Side-chain edits in a minibinder against a Comamonas DUF3168 domain-containing protein

Target sequence: MTLSQIKALLESKLIAMPGVLPTAFENVPFKPPDGPYQACYHLVNSPVDLGIEGTLTEERGILQITLRYPEGKGRQVTDAMADQIKQHFKAAQIIPGPGFRIELNKTPSVSSGMPDEGRWTVPVSISWEAYPT

Starting binder, 89 residues: SREARLLERIAEEVVRLYAEGRLNAELPPREVGSRLLLVALSAEGDEAYATVVSESGAVQEQFPASGLSEEEAREHIRAVFERVAAALQ

Backbone model:
């Protein structure tokens, strides 16, 4: 398993969500729309070795989704979208990959919203773990 | 090549979605060569985004959600798949 494969599977699951917002990806040009969008990026933790000399490793990380809604519309619209993301990435799911699996072992967390650059921003964090199979 | 023909067919599927006004759609995952591609057309307001995700990362083109001729939309959508083809090499 590679980090590229893990990221691709997570991003593919994200854009497969019904009603997914326009998404800004890491190091991809993106012109925000006037309406809602989201940013997607990866926070990868230190791997955990499962075998000798790192031939079998556990990868861990966070898929970070930051909702960016027009400011001044209250919290309800981002609460609803965050709940939809939480359902789509709910715990107890397995995402199969070639020779590995990604486990979603925790309910996604939603951080406090804050204004930023004329947007109401709400981070949603999806913890993942990847294991050889 | 077989990969290039598959990418052209997928690009034309996205052109049809755009021309039919069927924005905010994703296609079933597609295998091209040894790579899995996920393709989506997204829109918000006046902006449309054609996105392809593979092991090489995400490739995206944005263009007006309406007001383009089918040929103008095809040019934008094919630009995405040309970049995908380059990334597959």
């Amino acid at each position: 398993m590679t980090l590229s494969q893990i990221k691709a599977l997570l991003e593919s699951k994200l854009i497969a969500m019904p009603g997914v917002l326009p998404t800004a990806f890491e190091n991809v040009p993106f012109k925000p729309p006037d309406g809602p969008y989201q940013a997607c990026y990866h926070l990868v933790n230190s791997p955990v070795d499962l075998g000798i000399e790192g031939t079998l490793t556990e990868e861990r990380g966070i898929l970070q989704i930051t909702l960016r809604y027009p400011e001044g519309k209250g919290r309800q619209v981002t609460d609803a979208m965050a709940d939809q993301i939480k359902q789509h990435f709910k715990a107890a799911q397995i995402i199969p990959g070639p020779g590995f699996r990604i486990e979603l072992n925790k309910t996604p967390s939603v951080s406090s919203g804050m204004p930023d650059e004329g947007r109401w921003t709400v981070p949603v964090s999806i913890s993942w773990e990847a294991y050889p199979t | 090549s077989r990969e290039a023909r598959l990418l052209e067919r997928i690009a034309e599927e996205v052109v049809r979605l755009y021309a039919e006004g069927r924005l905010n759609a994703e296609l079933p995952p597609r295998e091209v060569g040894s790579r899995l591609l996920l393709v989506a057309l997204s829109a918000e307001g006046d902006e449309a985004y054609a996105t392809v995700v593979s092991e090489s990362g995400a490739v995206q083109e944005q263009f007006p959600a309406s007001g383009l001729s089918e040929e103008e939309a095809r040019e934008h959508i094919r630009a995405v798949f040309e970049r995908v083809a380059a990334a597959l090499q």

The site on the DUF3168 protein comprised a helix face, from S4 to A16, and the following loop, with P22, F25, F30 and P33 among its nonpolar side chains. The binder covered it mainly with β-strands. All structures and changes in binding described here were computed, and none was measured. Each step edited the template, meaning the best design up to that point.

Step 1 made E55R in a binder loop, where the glutamate had touched and hydrogen-bonded to target Q5. The variant was predicted to perform worse than the template and was dropped. It could not be placed reliably on the target, so contacts do not explain the loss.

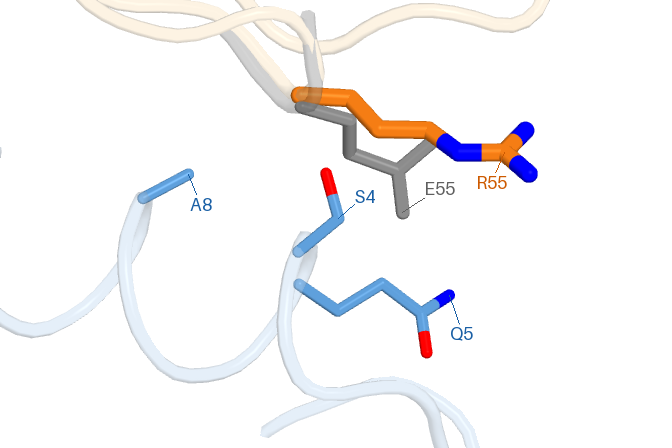
E55R near target S4, Q5 and A8, with the old side chain gray, the new one orange and target residues blue. Throughout, dashed lines are the polar contacts of just the one model drawn; only those that persist from model to model count as bonds in the text.

Step 2 paired E44N with Q60R. Binder E44 had rested on target P22, P33, G35 and P36, while Q60 hydrogen-bonded to the backbone of target T23. Introducing the pair lowered predicted binding. No dependable model of the complex emerged, and neither edit could be blamed individually.

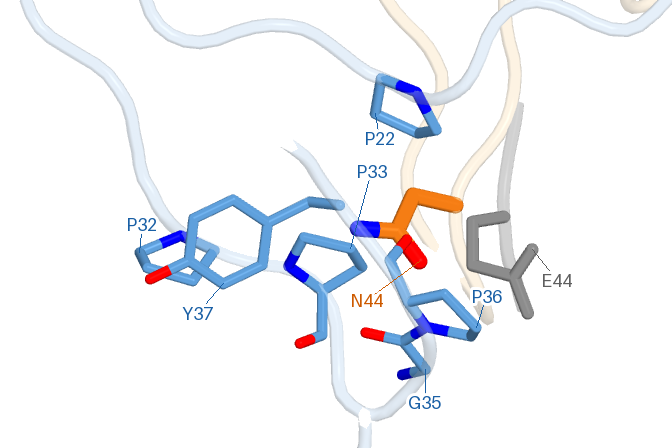
E44N, laid onto the template's pose, near target P22, P33, G35 and P36.

Step 3 made A58P in strand 5, where the alanine had touched target F25. The predicted effect was stronger binding, and the variant became the template. Proline kept that contact and reached target E11, while binder Q60 also met F25. The proline ring probably filled space between the target's helix and loop.

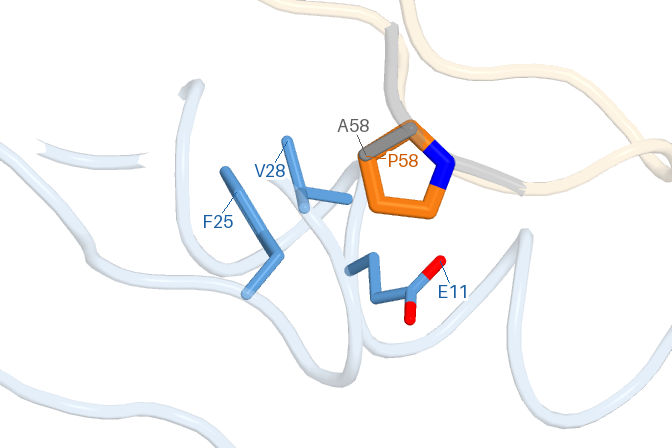
A58P with target E11, F25 and V28.

Step 4 combined V53F and P58A. Binder V53, in strand 4, had sat against target A8, E11 and I15, and P58 against E11 and F25. Predicted affinity fell far below the template's, with no reliable pose. Reverting the proline undid the previous gain, and phenylalanine may also have crowded the helix.

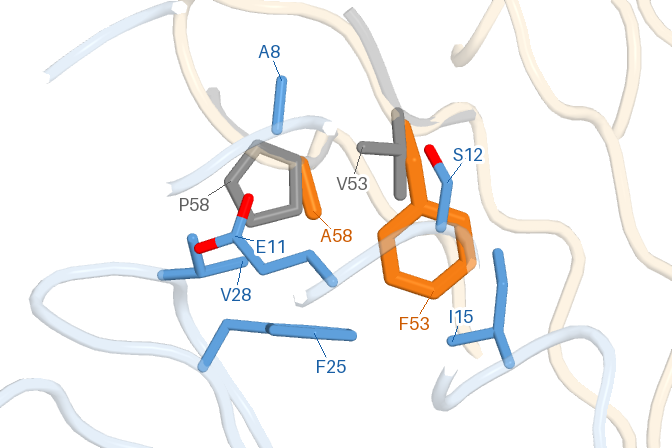
V53F and P58A, laid onto the template's pose, near target A8, E11, I15 and F25.

Step 5 made E55D, shortening a side chain that lay against target Q5. The computed outcome was essentially no change, so the template stayed. Aspartate still touched Q5, suggesting that glutamate's extra reach added little.

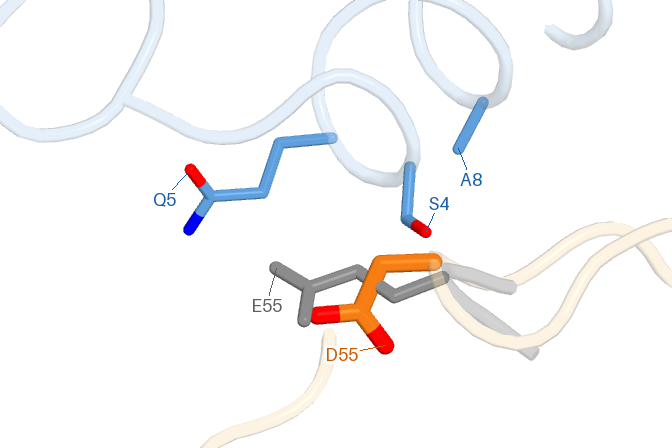
E55D with target S4, Q5 and A8.

Step 6 made E26Q in strand 1, where the glutamate had touched target A16. The variant was predicted to perform far better and became the template. Glutamine kept that contact and hydrogen-bonded to the backbone of target I15 and M17. Its amide can donate hydrogen bonds to carbonyls exposed at the end of a helix, which a carboxylate would repel, and this probably explains the gain.

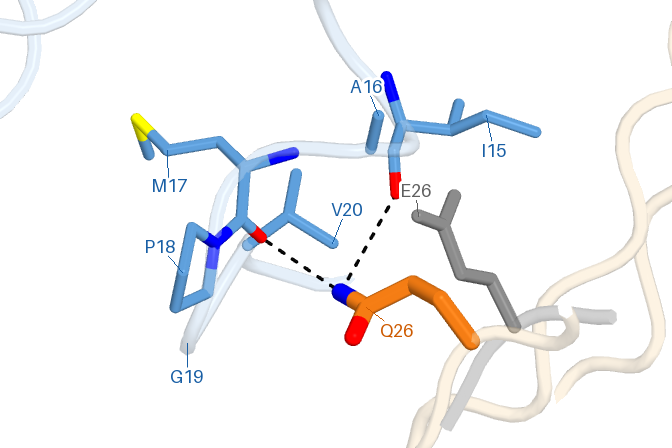
E26Q with target I15, A16 and M17.

Step 7 made Q60I in strand 5. The glutamine had bonded to the target T23 backbone and leaned on F25. Introducing isoleucine lowered predicted binding. It touched target F25 and V28 but lost the hydrogen bond, and binder T51 left F25, although binder N24 and L38 gained contacts. With so many shifts, the cause was unclear.

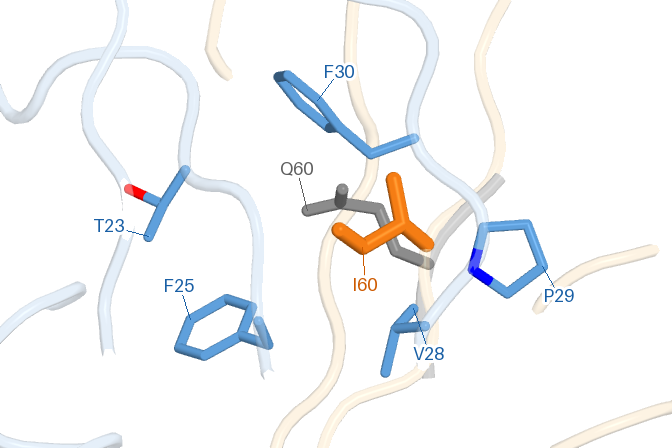
Q60I with target T23, F25 and V28.

Step 8 made Y49V in strand 4. The tyrosine had lain against target P22 and F30 and hydrogen-bonded to the K31 backbone. The expected effect was much weaker binding. Valine reached only P22, and among other shifts binder E47 lost a salt bridge to target K31. A short side chain apparently could not span this part of the loop.

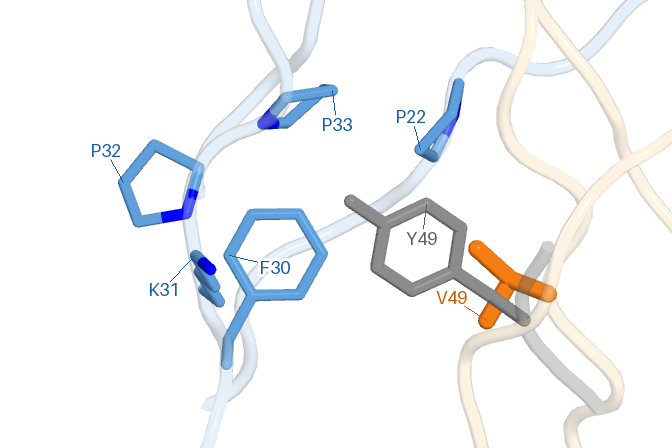
Y49V with target P22, F30, K31 and P33.

Step 9 made E44S in strand 3, where the glutamate had contacted target P22, P33, G35 and P36. Predicted affinity improved, and the edit was carried forward. Serine stayed against P22 and P33 and hydrogen-bonded to the P36 backbone. A small hydroxyl seemed to suit this proline-rich stretch better than a long, charged side chain.

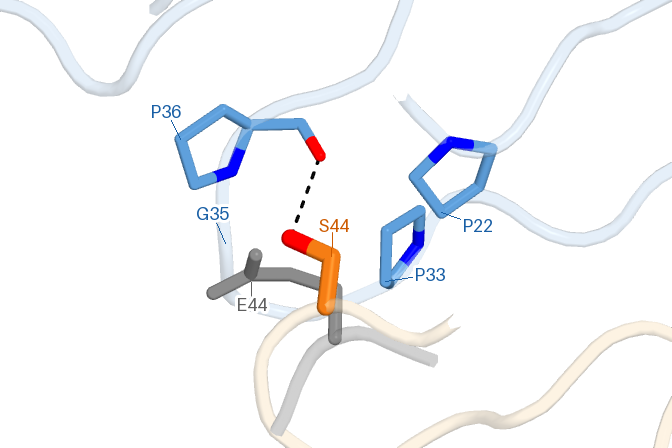
E44S with target P22, P33, G35 and P36.

Step 10 paired T51S with E55I. Binder T51 had touched target F25, and E55 had hydrogen-bonded to target Q5. The modelled outcome was little change, and neither edit was kept. Serine only grazed target I15 and F25, while isoleucine lay against S4 and Q5. Either both edits mattered little or their effects cancelled.

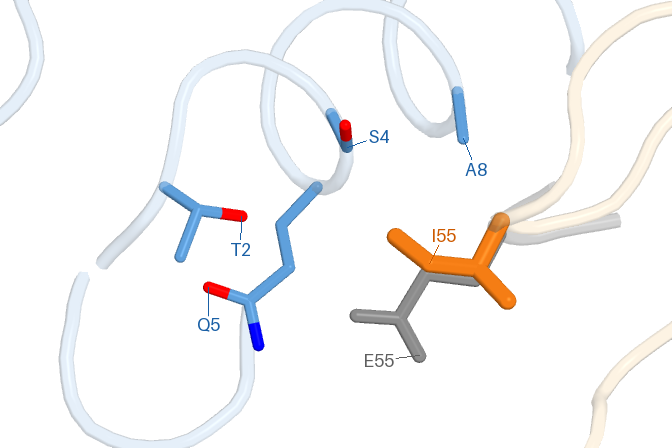
E55I with target S4, Q5 and A8.

Step 11 made V53F alone, replacing a valine that sat against target A8, E11, S12 and I15. The variant was predicted to perform far worse than the template. Phenylalanine kept those contacts and added F25, but binder L38, S42 and Q60 lost touch with target I15, P22 and F25, respectively. The ring probably propped the surfaces apart.

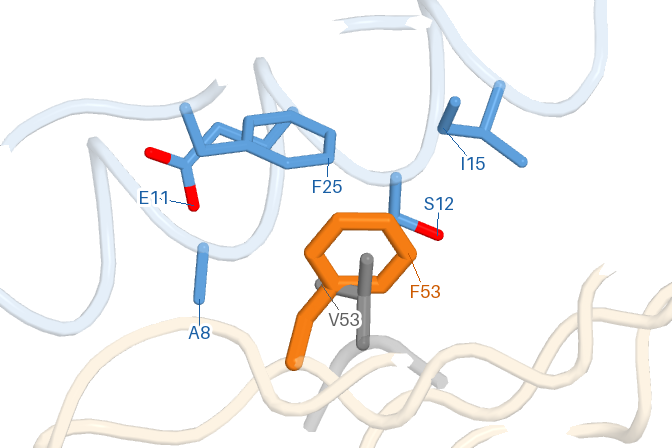
V53F with target A8, E11, S12, I15 and F25.

Step 12 combined S44A and Y49M. Both old residues had lain along the target loop, S44 bonding to the backbone of P36 and Y49 to that of K31. Introducing the pair sharply lowered predicted binding. Alanine and methionine still touched the loop, but both hydrogen bonds were gone. That loss plausibly mattered, though each edit's share was unresolved.

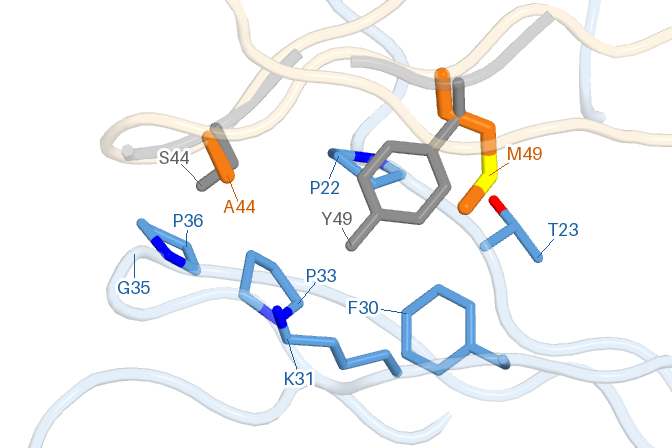
S44A and Y49M with target P22, F30, K31, P33 and P36.

Step 13 made V53L, at the valine facing target A8, E11, S12 and I15. Binding was expected to be neither stronger nor weaker, and valine stayed. Leucine touched only E11, while binder D46 gained a backbone hydrogen bond to target D34. The position seemed to tolerate a modestly larger aliphatic group more readily than a rigid ring.

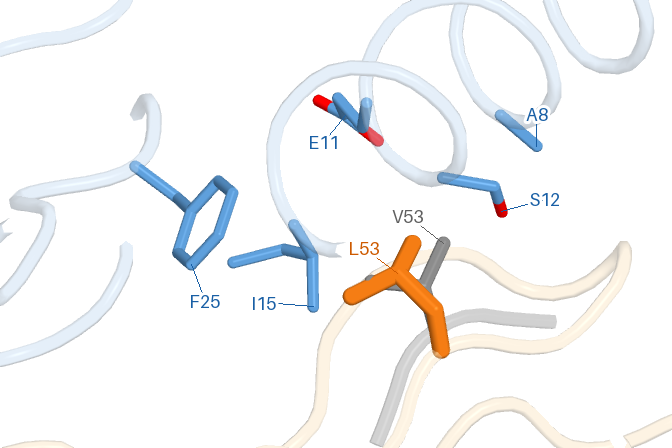
V53L with target A8, E11, S12 and I15.

Step 14 made T51W in strand 4, where the threonine had touched target F25. Predicted affinity was greatly diminished. Tryptophan contacted target T23 and F25, but binder Q60 lost both, and V53 left target A8. Despite new hydrogen bonds elsewhere, the bulky indole probably disrupted the fit of its neighbours.

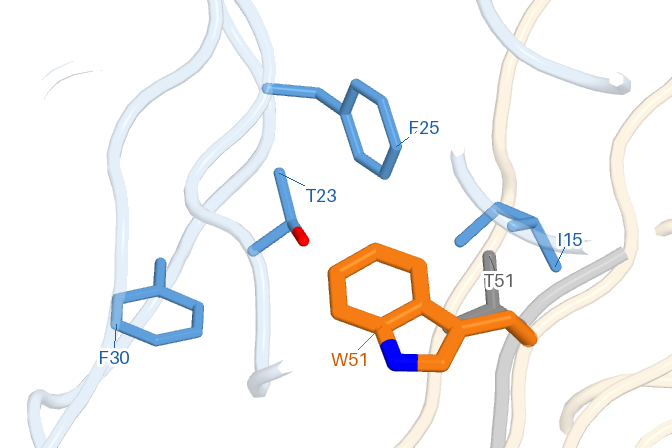
T51W with target I15, T23, F25 and F30.

Step 15 combined L38S and E55D. Binder L38, in strand 3, had rested on target S12, I15 and A16, and E55 had bonded to target Q5. The computed outcome was an improvement, and both edits entered the template. Serine hydrogen-bonded to S12 and still touched I15, while D55 made a backbone hydrogen bond with target S4. E55D alone had been neutral on an earlier template, so the serine's polar pairing was the likelier source of the gain.

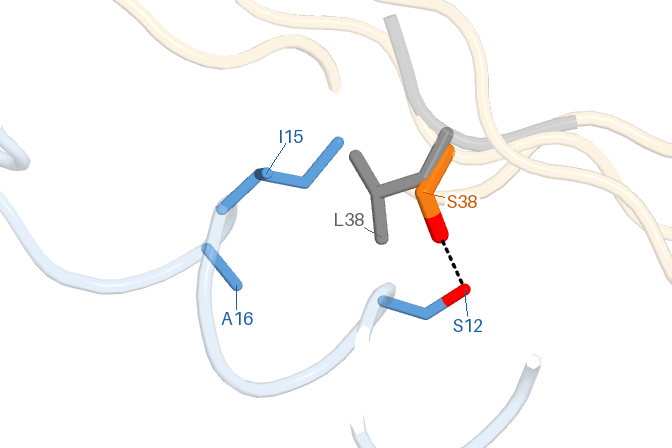
L38S with target S12, I15 and A16.

Step 16 made Q60V, replacing the glutamine that bonded to target T23 and touched F25. The variant was predicted to perform on par with the template and was not kept. Valine met F25 and V28, as isoleucine had, so the T23 bond appeared dispensable here. The contacts at this position do not explain why isoleucine fared worse, and the templates differed.

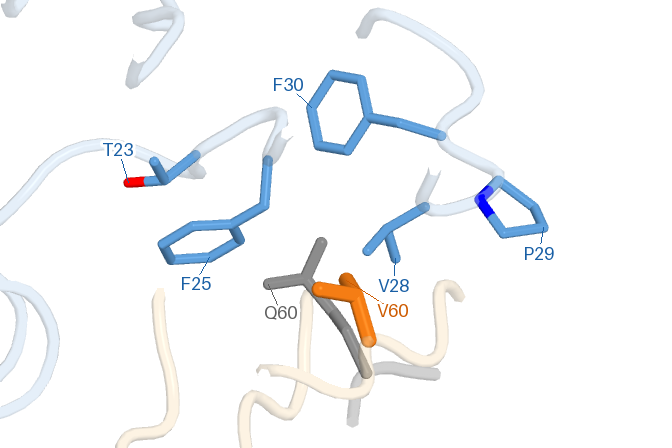
Q60V with target T23, F25 and V28.

Step 17 made T51E, where the threonine now lay against target I15 and F25. Introducing glutamate lowered predicted binding. It hydrogen-bonded to the target T23 backbone but gave up both nonpolar contacts, and binder Q60 shifted from target F25 to F30. Placing a charge on this hydrophobic patch was probably costly.

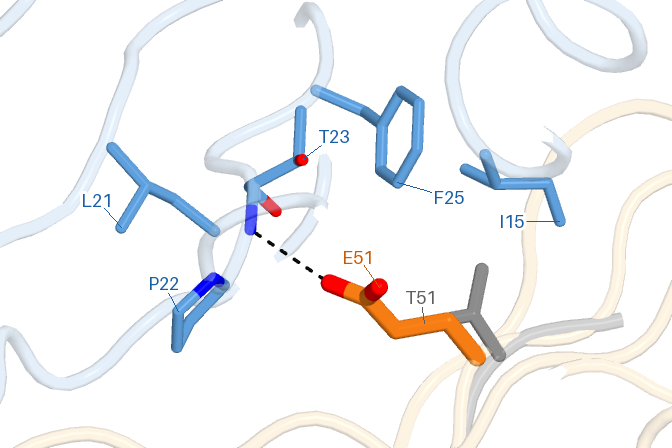
T51E with target I15, T23 and F25.

The best design was the template from step 15, carrying E26Q, L38S, E44S, E55D and A58P. It was predicted to bind far better than the start.

Final binder sequence: SREARLLERIAEEVVRLYAEGRLNAQLPPREVGSRLLSVALSASGDEAYATVVSDSGPVQEQFPASGLSEEEAREHIRAVFERVAAALQ

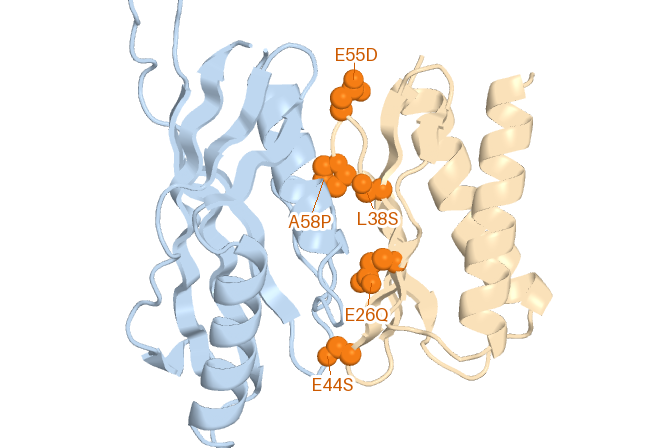
The final complex, with the target pale blue, the binder pale orange and side chains that differ from the start as orange spheres.

Overall, the predictions favored a binder that hydrogen-bonded to the target's exposed backbone and kept its central side chains compact. On the binder, that meant a neutral amide at 26 for the end of the target helix, a small hydroxyl at 44 for target P36, and tyrosine at 49 to cover target P22 and F30 while reaching K31. Proline at 58 suited the space between target E11 and F25, and serine at 38 probably suited target S12.

Binder positions 55 and 60 were more forgiving, though arginine at 55 and isoleucine at 60 were disfavored. Facing target I15 and F25, the predictions preferred a small, uncharged residue at 51, with valine or leucine beside it at 53. The main things to avoid were aromatic bulk at 51 or 53, a negative charge at 51, and loss of the tyrosine at 49.